Target, a MarR family DNA-binding transcriptional regulator from Bacillota: MRFKTCINYLLTASQHEVFGLLSDRLSQYGVTPGQYGVLSYLWEKEQANPKDLARELSLENSTISGVLDRMQKKGLIDRLLDPDDRRSIQVVLTPAGRALEADVLRAVDEVNEEVLSRFDPETAETLIRCLQKIADTRAPEREEEELPKN

Starting binder, 70 residues: SVEEIIEILEDMYIEALDFGMSPEDAKKEMIRMYRKKADESDEEEKKIYEEREDEFIERLKEIRKELEEQ

Structure prediction before any mutation:
Amino acid sequence: MRFKTCINYLLTASQHEVFGLLSDRLSQYGVTPGQYGVLSYLWEKEQANPKDLARELSLENSTISGVLDRMQKKGLIDRLLDPDDRRSIQVVLTPAGRALEADVLRAVDEVNEEVLSRFDPETAETLIRCLQKIADTRAPEREEEELPKN
Amino acid sequence: SVEEIIEILEDMYIEALDFGMSPEDAKKEMIRMYRKKADESDEEEKKIYEEREDEFIERLKEIRKELEEQ
């Protein structure tokens, strides 16, 4: 019983279920859930370095590196050297990656609706807010600065 | 095409492992999706999916082995 109400277990089981639904719905567009995350960021920000992507998507750097490799092989992104820091790269969308926006966003919305329709609207909104709050629980508070640069 | 679906399922397998899904659960999920694609296909494509299922499963094993060697 306690194992079945452990938040870590519930989130793991829920994530696996939703990952399957999202993967299935995105497969017709040739996109994985991780690739959607990268596309979603780039559709809004136009470019990103891999460290920002890893941080924003809450993924390890090795995971992001693999996702980017596979996206580039499929022609969805390009990697450009940062002219100001040659050890840094900028990830940008190709026309193919840009063209996916409408279809992929609609597919994601449909998956969200499929999952959330199990609840009444007020409960669904509460669920989203609670998950967002849990995701922010370990974010550092900014009232205390980290070490001074000087 | 069948090959395009296989390639995306292989990418999804890698991500499932990266997201912490056990190898057995990730494999079961990919096989489930593979069979679902077969069932959604016309009879000609469904036959191709069914004939290639063992090959697909072997490719998943190869992917796991390659990832462990990183």

The site is largely helical, with a loop at target Gly30, Val31 and Thr32. The binder's first helix runs past this loop and target Phe19, Arg70 and Lys74, while its second meets target Ser23, Asp24 and Ser27. All structures and binding effects here are computed predictions, not experimental findings.

## Candidate 1

Is G20Y/M21L a gain, a loss or neutral for binding?

Prediction: A large loss.

Binder loop residue Gly20 only grazes target His16, whereas Tyr20 lies against target Phe19. Binder Leu21 keeps methionine's contact with target His16 and also reaches Phe19. Added packing does not explain a loss, but the loop may need glycine's flexibility.

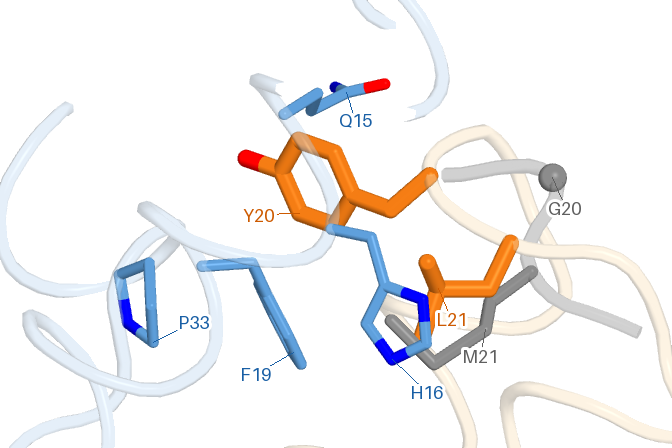
G20Y/M21L near target His16 and Phe19, with old side chains gray, new ones orange and target residues blue. Each close-up shows one of several predicted models, with close polar atoms joined by dashes; the text counts only contacts that most of the models share.

## Candidate 2

Does E15K enhance binding?

Prediction: No, it greatly diminishes it.

Binder Glu15, in the first helix, touches target Phe19 and Thr32 and hydrogen-bonds to Thr32 and the Gly34 backbone. With lysine, the binder cannot be reliably placed. Lysine cannot accept hydrogen bonds as a carboxylate does, which probably matters here.

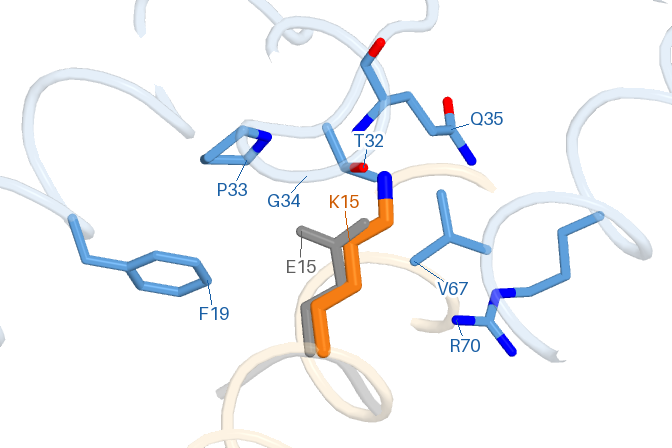
E15K, laid onto the earlier design's pose, near target Thr32 and Gly34.

## Candidate 3

Does I14A/E15I reduce the binder's hold on the target?

Prediction: Yes, severely.

Alanine shortens binder Ile14, which rests against target Arg70, and isoleucine removes Glu15's hydrogen-bonding group. No dependable binding arrangement emerges, and the two effects cannot be separated.

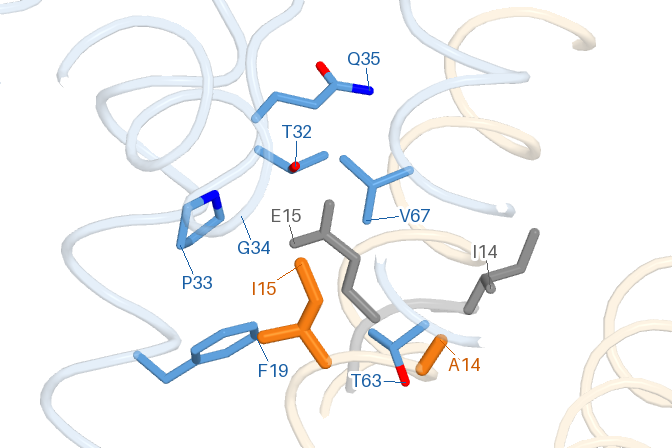
I14A/E15I near target Phe19, Thr32 and Gly34.

## Candidate 4

How would you label A16L/M21L: gain, loss or neutral?

Prediction: A large loss.

The new leucines keep the old partners, target Phe19 for binder position 16 and target His16 for position 21. Elsewhere contacts shift, with binder Phe19 leaving target Leu59 and binder Ile8 leaving target Thr32. Extra bulk or branching may unsettle the fit.

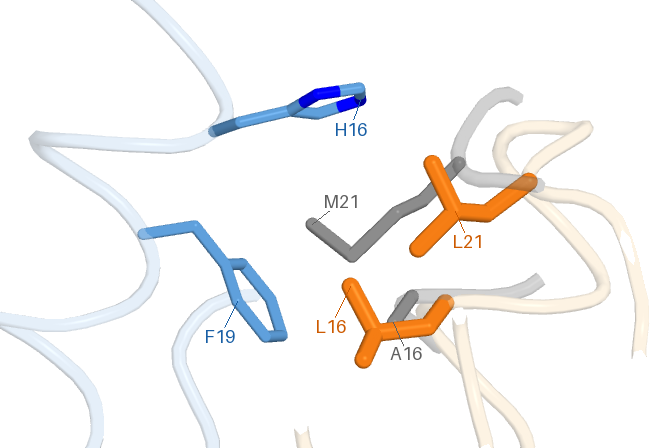
A16L/M21L beside target His16 and Phe19.

## Candidate 5

Is binding enhanced by D11H/M12L?

Prediction: No, it is much diminished.

In the binder's first helix, His11 still touches target Arg70 but lacks aspartate's salt bridge to target Lys74. Binder Leu12 keeps methionine's contacts with target Ser23 and Thr32, trading Ser27 for Pro33. The missing charge pair is a plausible cause, though leucine may contribute.

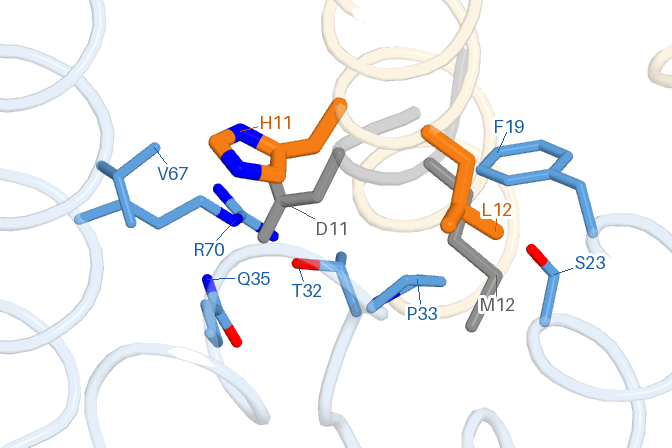
D11H/M12L among target Ser23, Thr32, Pro33 and Arg70.

## Candidate 6

Does E15A loosen the binder's hold?

Prediction: Yes, greatly.

Binder Ala15 touches target Phe19, but the hydrogen bonds to target Thr32 and Gly34 vanish. Since alanine adds neither bulk nor charge, the loss likely reflects what glutamate supplies.

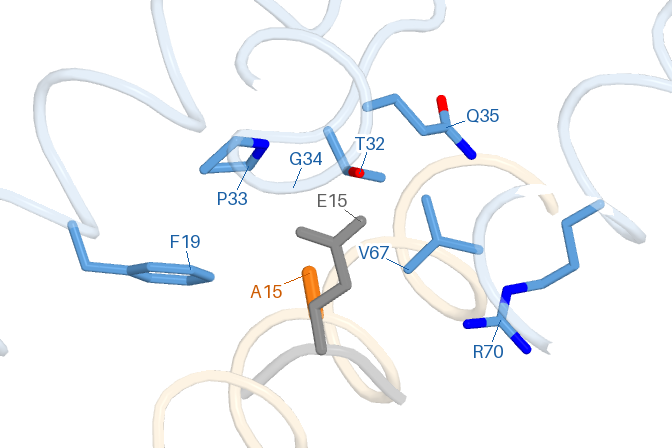
E15A near target Phe19, Thr32 and Gly34.

## Candidate 7

Is E15D/K36E a gain, a loss or neutral?

Prediction: Neutral, so the starting binder remains the current lead.

Binder Asp15 preserves the hydrogen bonds to target Thr32 and Gly34, suggesting that a shorter carboxylate can serve. In the second helix, Glu36 replaces lysine's salt bridge to target Asp24 with a like-charge encounter. A new bridge from binder Asp18 to target Arg70 may compensate.

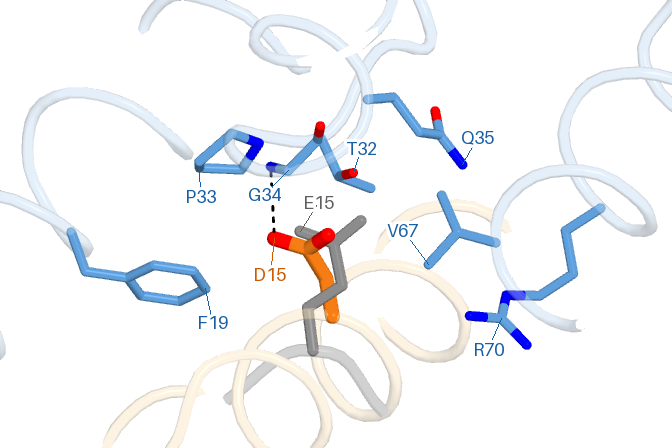
E15D beside target Thr32 and Gly34.

## Candidate 8

Does M33I enhance binding?

Prediction: Yes, and this becomes the current lead.

Binder Ile33, in the second helix, meets target Ser23 and Asp24 just as methionine does. Binder Met12 now also reaches target Pro33, and binder Glu29 reaches target Gly20. The less flexible, branched side chain may seat the helices better.

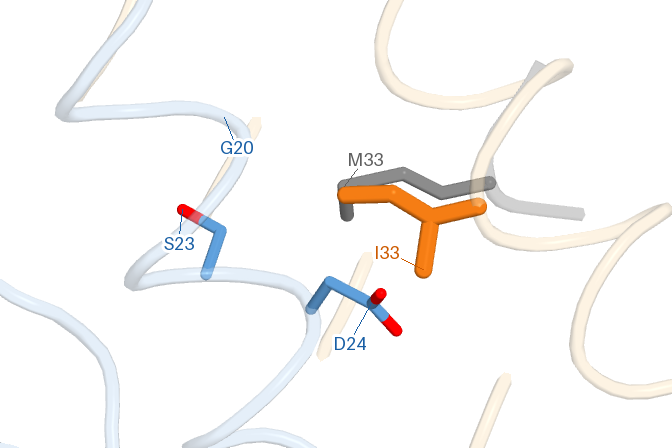
M33I beside target Gly20, Ser23 and Asp24.

## Candidate 9

Is the hold reduced by E15M/K36Y?

Prediction: Yes, severely.

The binder loses the groups that hydrogen-bond to target Thr32 and Gly34 and pair with target Asp24, and its placement becomes uncertain. Earlier results make Glu15's removal the likelier cause, although Tyr36 is untested alone.

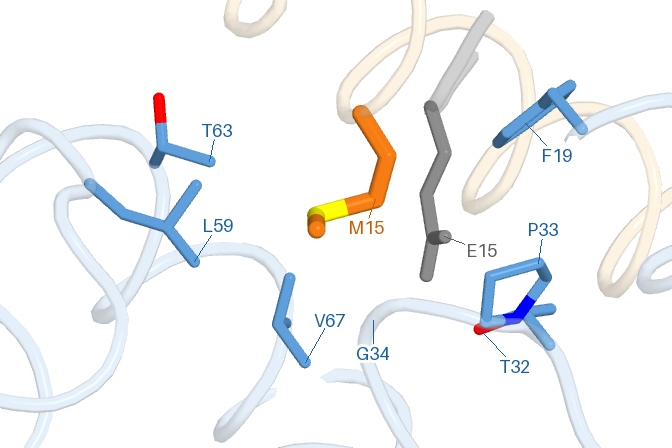
E15M near target Phe19, Thr32 and Gly34.

## Candidate 10

Which label fits D11W/D18Q: gain, loss or neutral?

Prediction: A loss.

Binder Trp11 lies against target Arg70 and Lys74 but cannot form a salt bridge. Further along the first helix, Gln18 keeps aspartate's contact with target Thr63. Removing two negative charges probably suits this basic patch poorly.

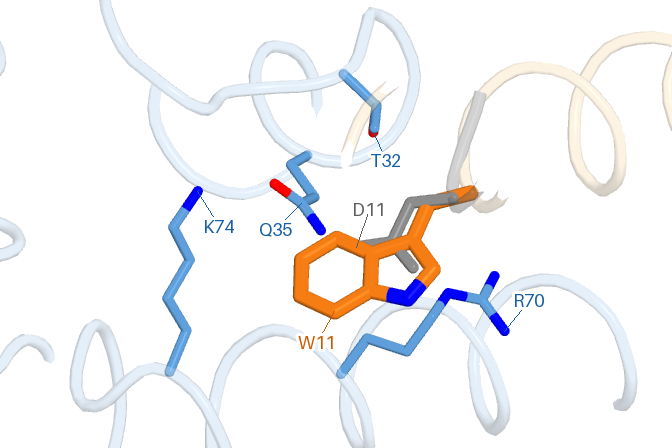
D11W beside target Arg70 and Lys74.

## Candidate 11

Is binding enhanced by F19Q?

Prediction: No, it is essentially unaltered, and the current lead stays.

Binder Phe19 nestles against target Phe19 and Leu59. Glutamine keeps the first contact, drops the second and hydrogen-bonds to target Gln15. The polar bond appears to offset the lost hydrophobic packing.

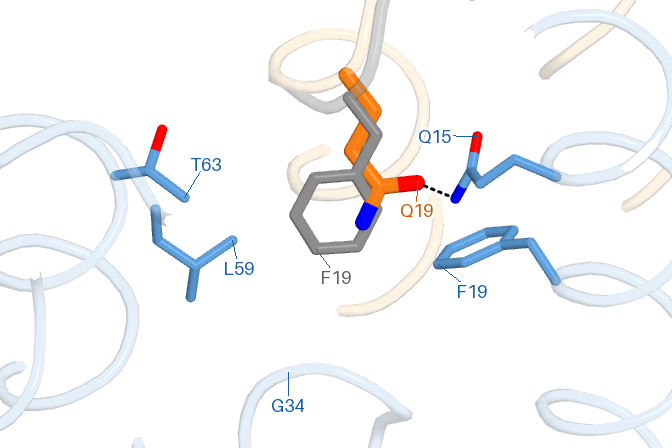
F19Q among target Gln15, Phe19 and Leu59.

## Candidate 12

Does M12Q/K37M weaken the hold?

Prediction: No, it is about the same, and neither substitution is kept.

Binder Gln12 exchanges some of methionine's packing for hydrogen bonds to target Ser27 and the backbones of Ser23 and Val31. In the second helix, Met37 gives up lysine's bonds to target Asp24 and Ser27 and finds no lasting partner. The effects may cancel.

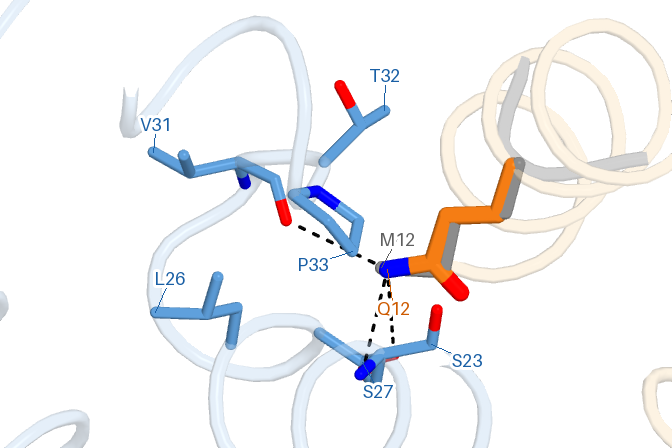
M12Q beside target Ser23, Ser27 and Val31.

## Candidate 13

Is I8V/M12V a gain, a loss or neutral?

Prediction: A gain, and both substitutions join M33I in the current lead.

Binder Val8 retains isoleucine's contacts with target Ser27, Gly30 and Val31 but releases Thr32. Binder Val12 keeps target Ser23 and Thr32, leaves Ser27 and Pro33, and reaches Phe19. Smaller side chains may fit this loop more comfortably, though neither can take sole credit.

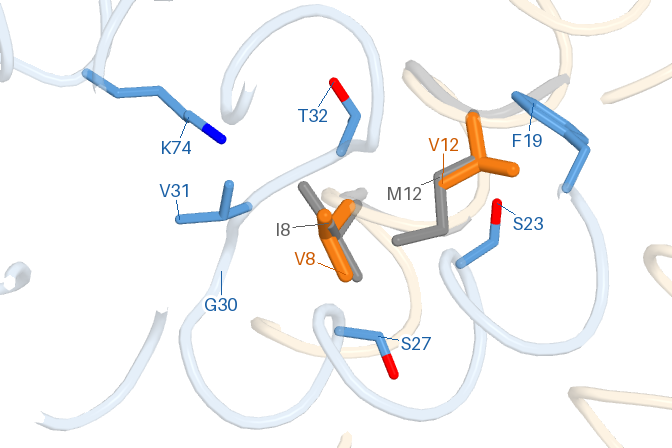
I8V/M12V against target Phe19, Ser23, Gly30, Val31 and Thr32.

## Candidate 14

Does D11N/I14K enhance binding?

Prediction: No, it diminishes it.

Binder Asn11 still touches target Arg70 but loses the salt bridge to Lys74. Binder Lys14 puts a positive charge beside that arginine, where isoleucine offers nonpolar packing. Both changes plausibly worsen the charge match.

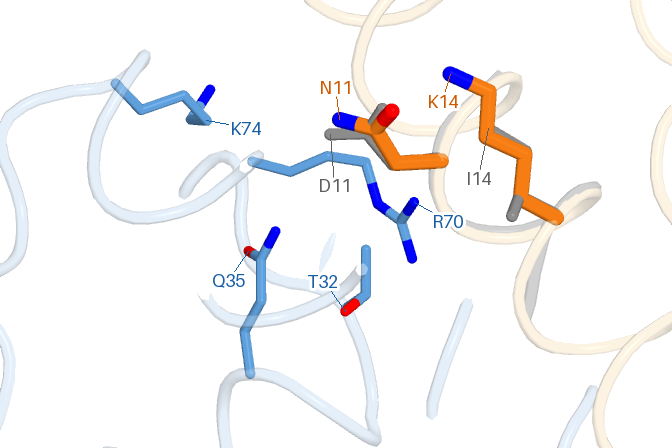
D11N/I14K near target Arg70 and Lys74.

## Candidate 15

Does D18E/E29L reduce the hold?

Prediction: No, the hold becomes firmer, and both substitutions enter the current lead.

Binder Glu18 keeps target Thr63 and, with its longer reach, forms a salt bridge to Arg70. In the second helix, Leu29 keeps glutamate's contact with target Gly20 and adds hydrophobic packing against target Phe19. Either or both could explain the gain.

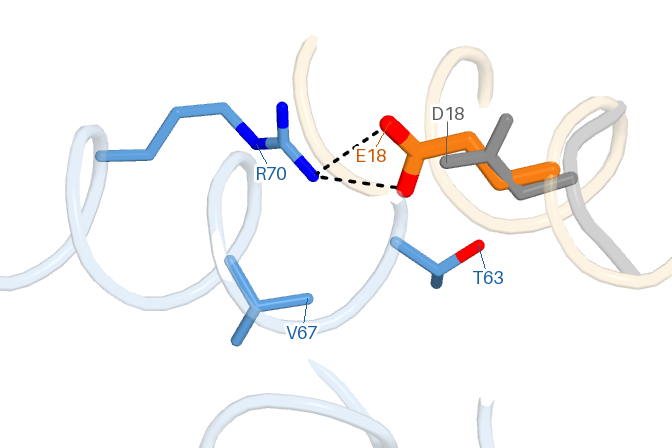
D18E beside target Thr63 and Arg70.

## Candidate 16

How would you label I14V/M21Y: gain, loss or neutral?

Prediction: A loss, so the current lead stands.

Binder Val14 still meets target Arg70. Binder Tyr21 keeps methionine's contact with target His16, adds Phe19 and hydrogen-bonds to Gln15. These contacts leave the loss unexplained.

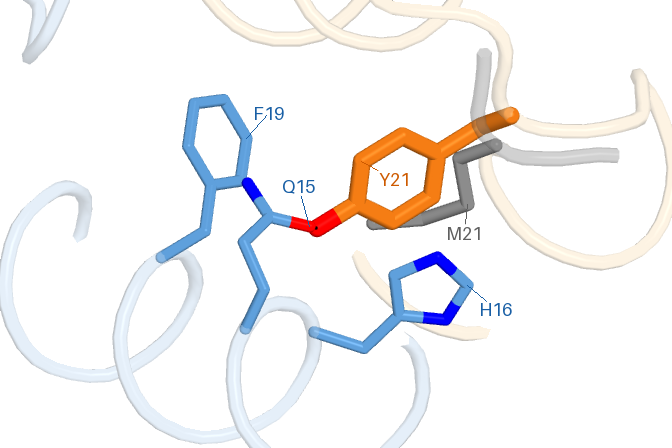
M21Y beside target Gln15, His16 and Phe19.

## What the target wants

The best design is candidate 15, carrying I8V/M12V/D18E/E29L/M33I. It has a confidently modelled interface and is predicted to bind far better than the starting binder.

Final binder: SVEEIIEVLEDVYIEALEFGMSPEDAKKLMIRIYRKKADESDEEEKKIYEEREDEFIERLKEIRKELEEQ

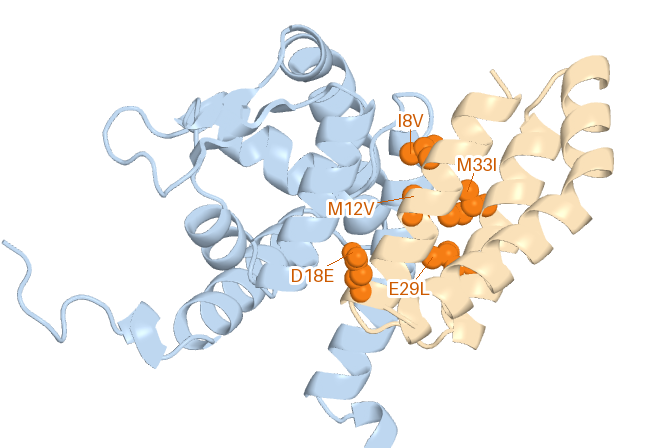
The final complex, with the target pale blue, the binder pale orange and side chains that differ from the start as orange spheres.

Above all, the predictions favor a carboxylate at binder position 15, hydrogen-bonded to target Thr32 and the Gly34 backbone. They also favor acidic residues facing the basic patch, with binder Asp11 paired to target Lys74 and binder Glu18 to target Arg70.

Around these, the favored packing comes from binder valines at 8 and 12 along the target loop, Leu29 against target Phe19 and Gly20, and Ile33 by target Asp24. Binder position 19 accepts phenylalanine or glutamine. Binder Lys36 and Lys37 pair with target Asp24, but each can be replaced without net predicted cost alongside a suitable second substitution.

The predictions argue against nonpolar or positive residues at binder position 15, and against removing the charge at 11. Binder Ile14, Ala16, Gly20 and Met21 also seem best left alone, although the evidence at these positions, as at 11, comes only from paired substitutions.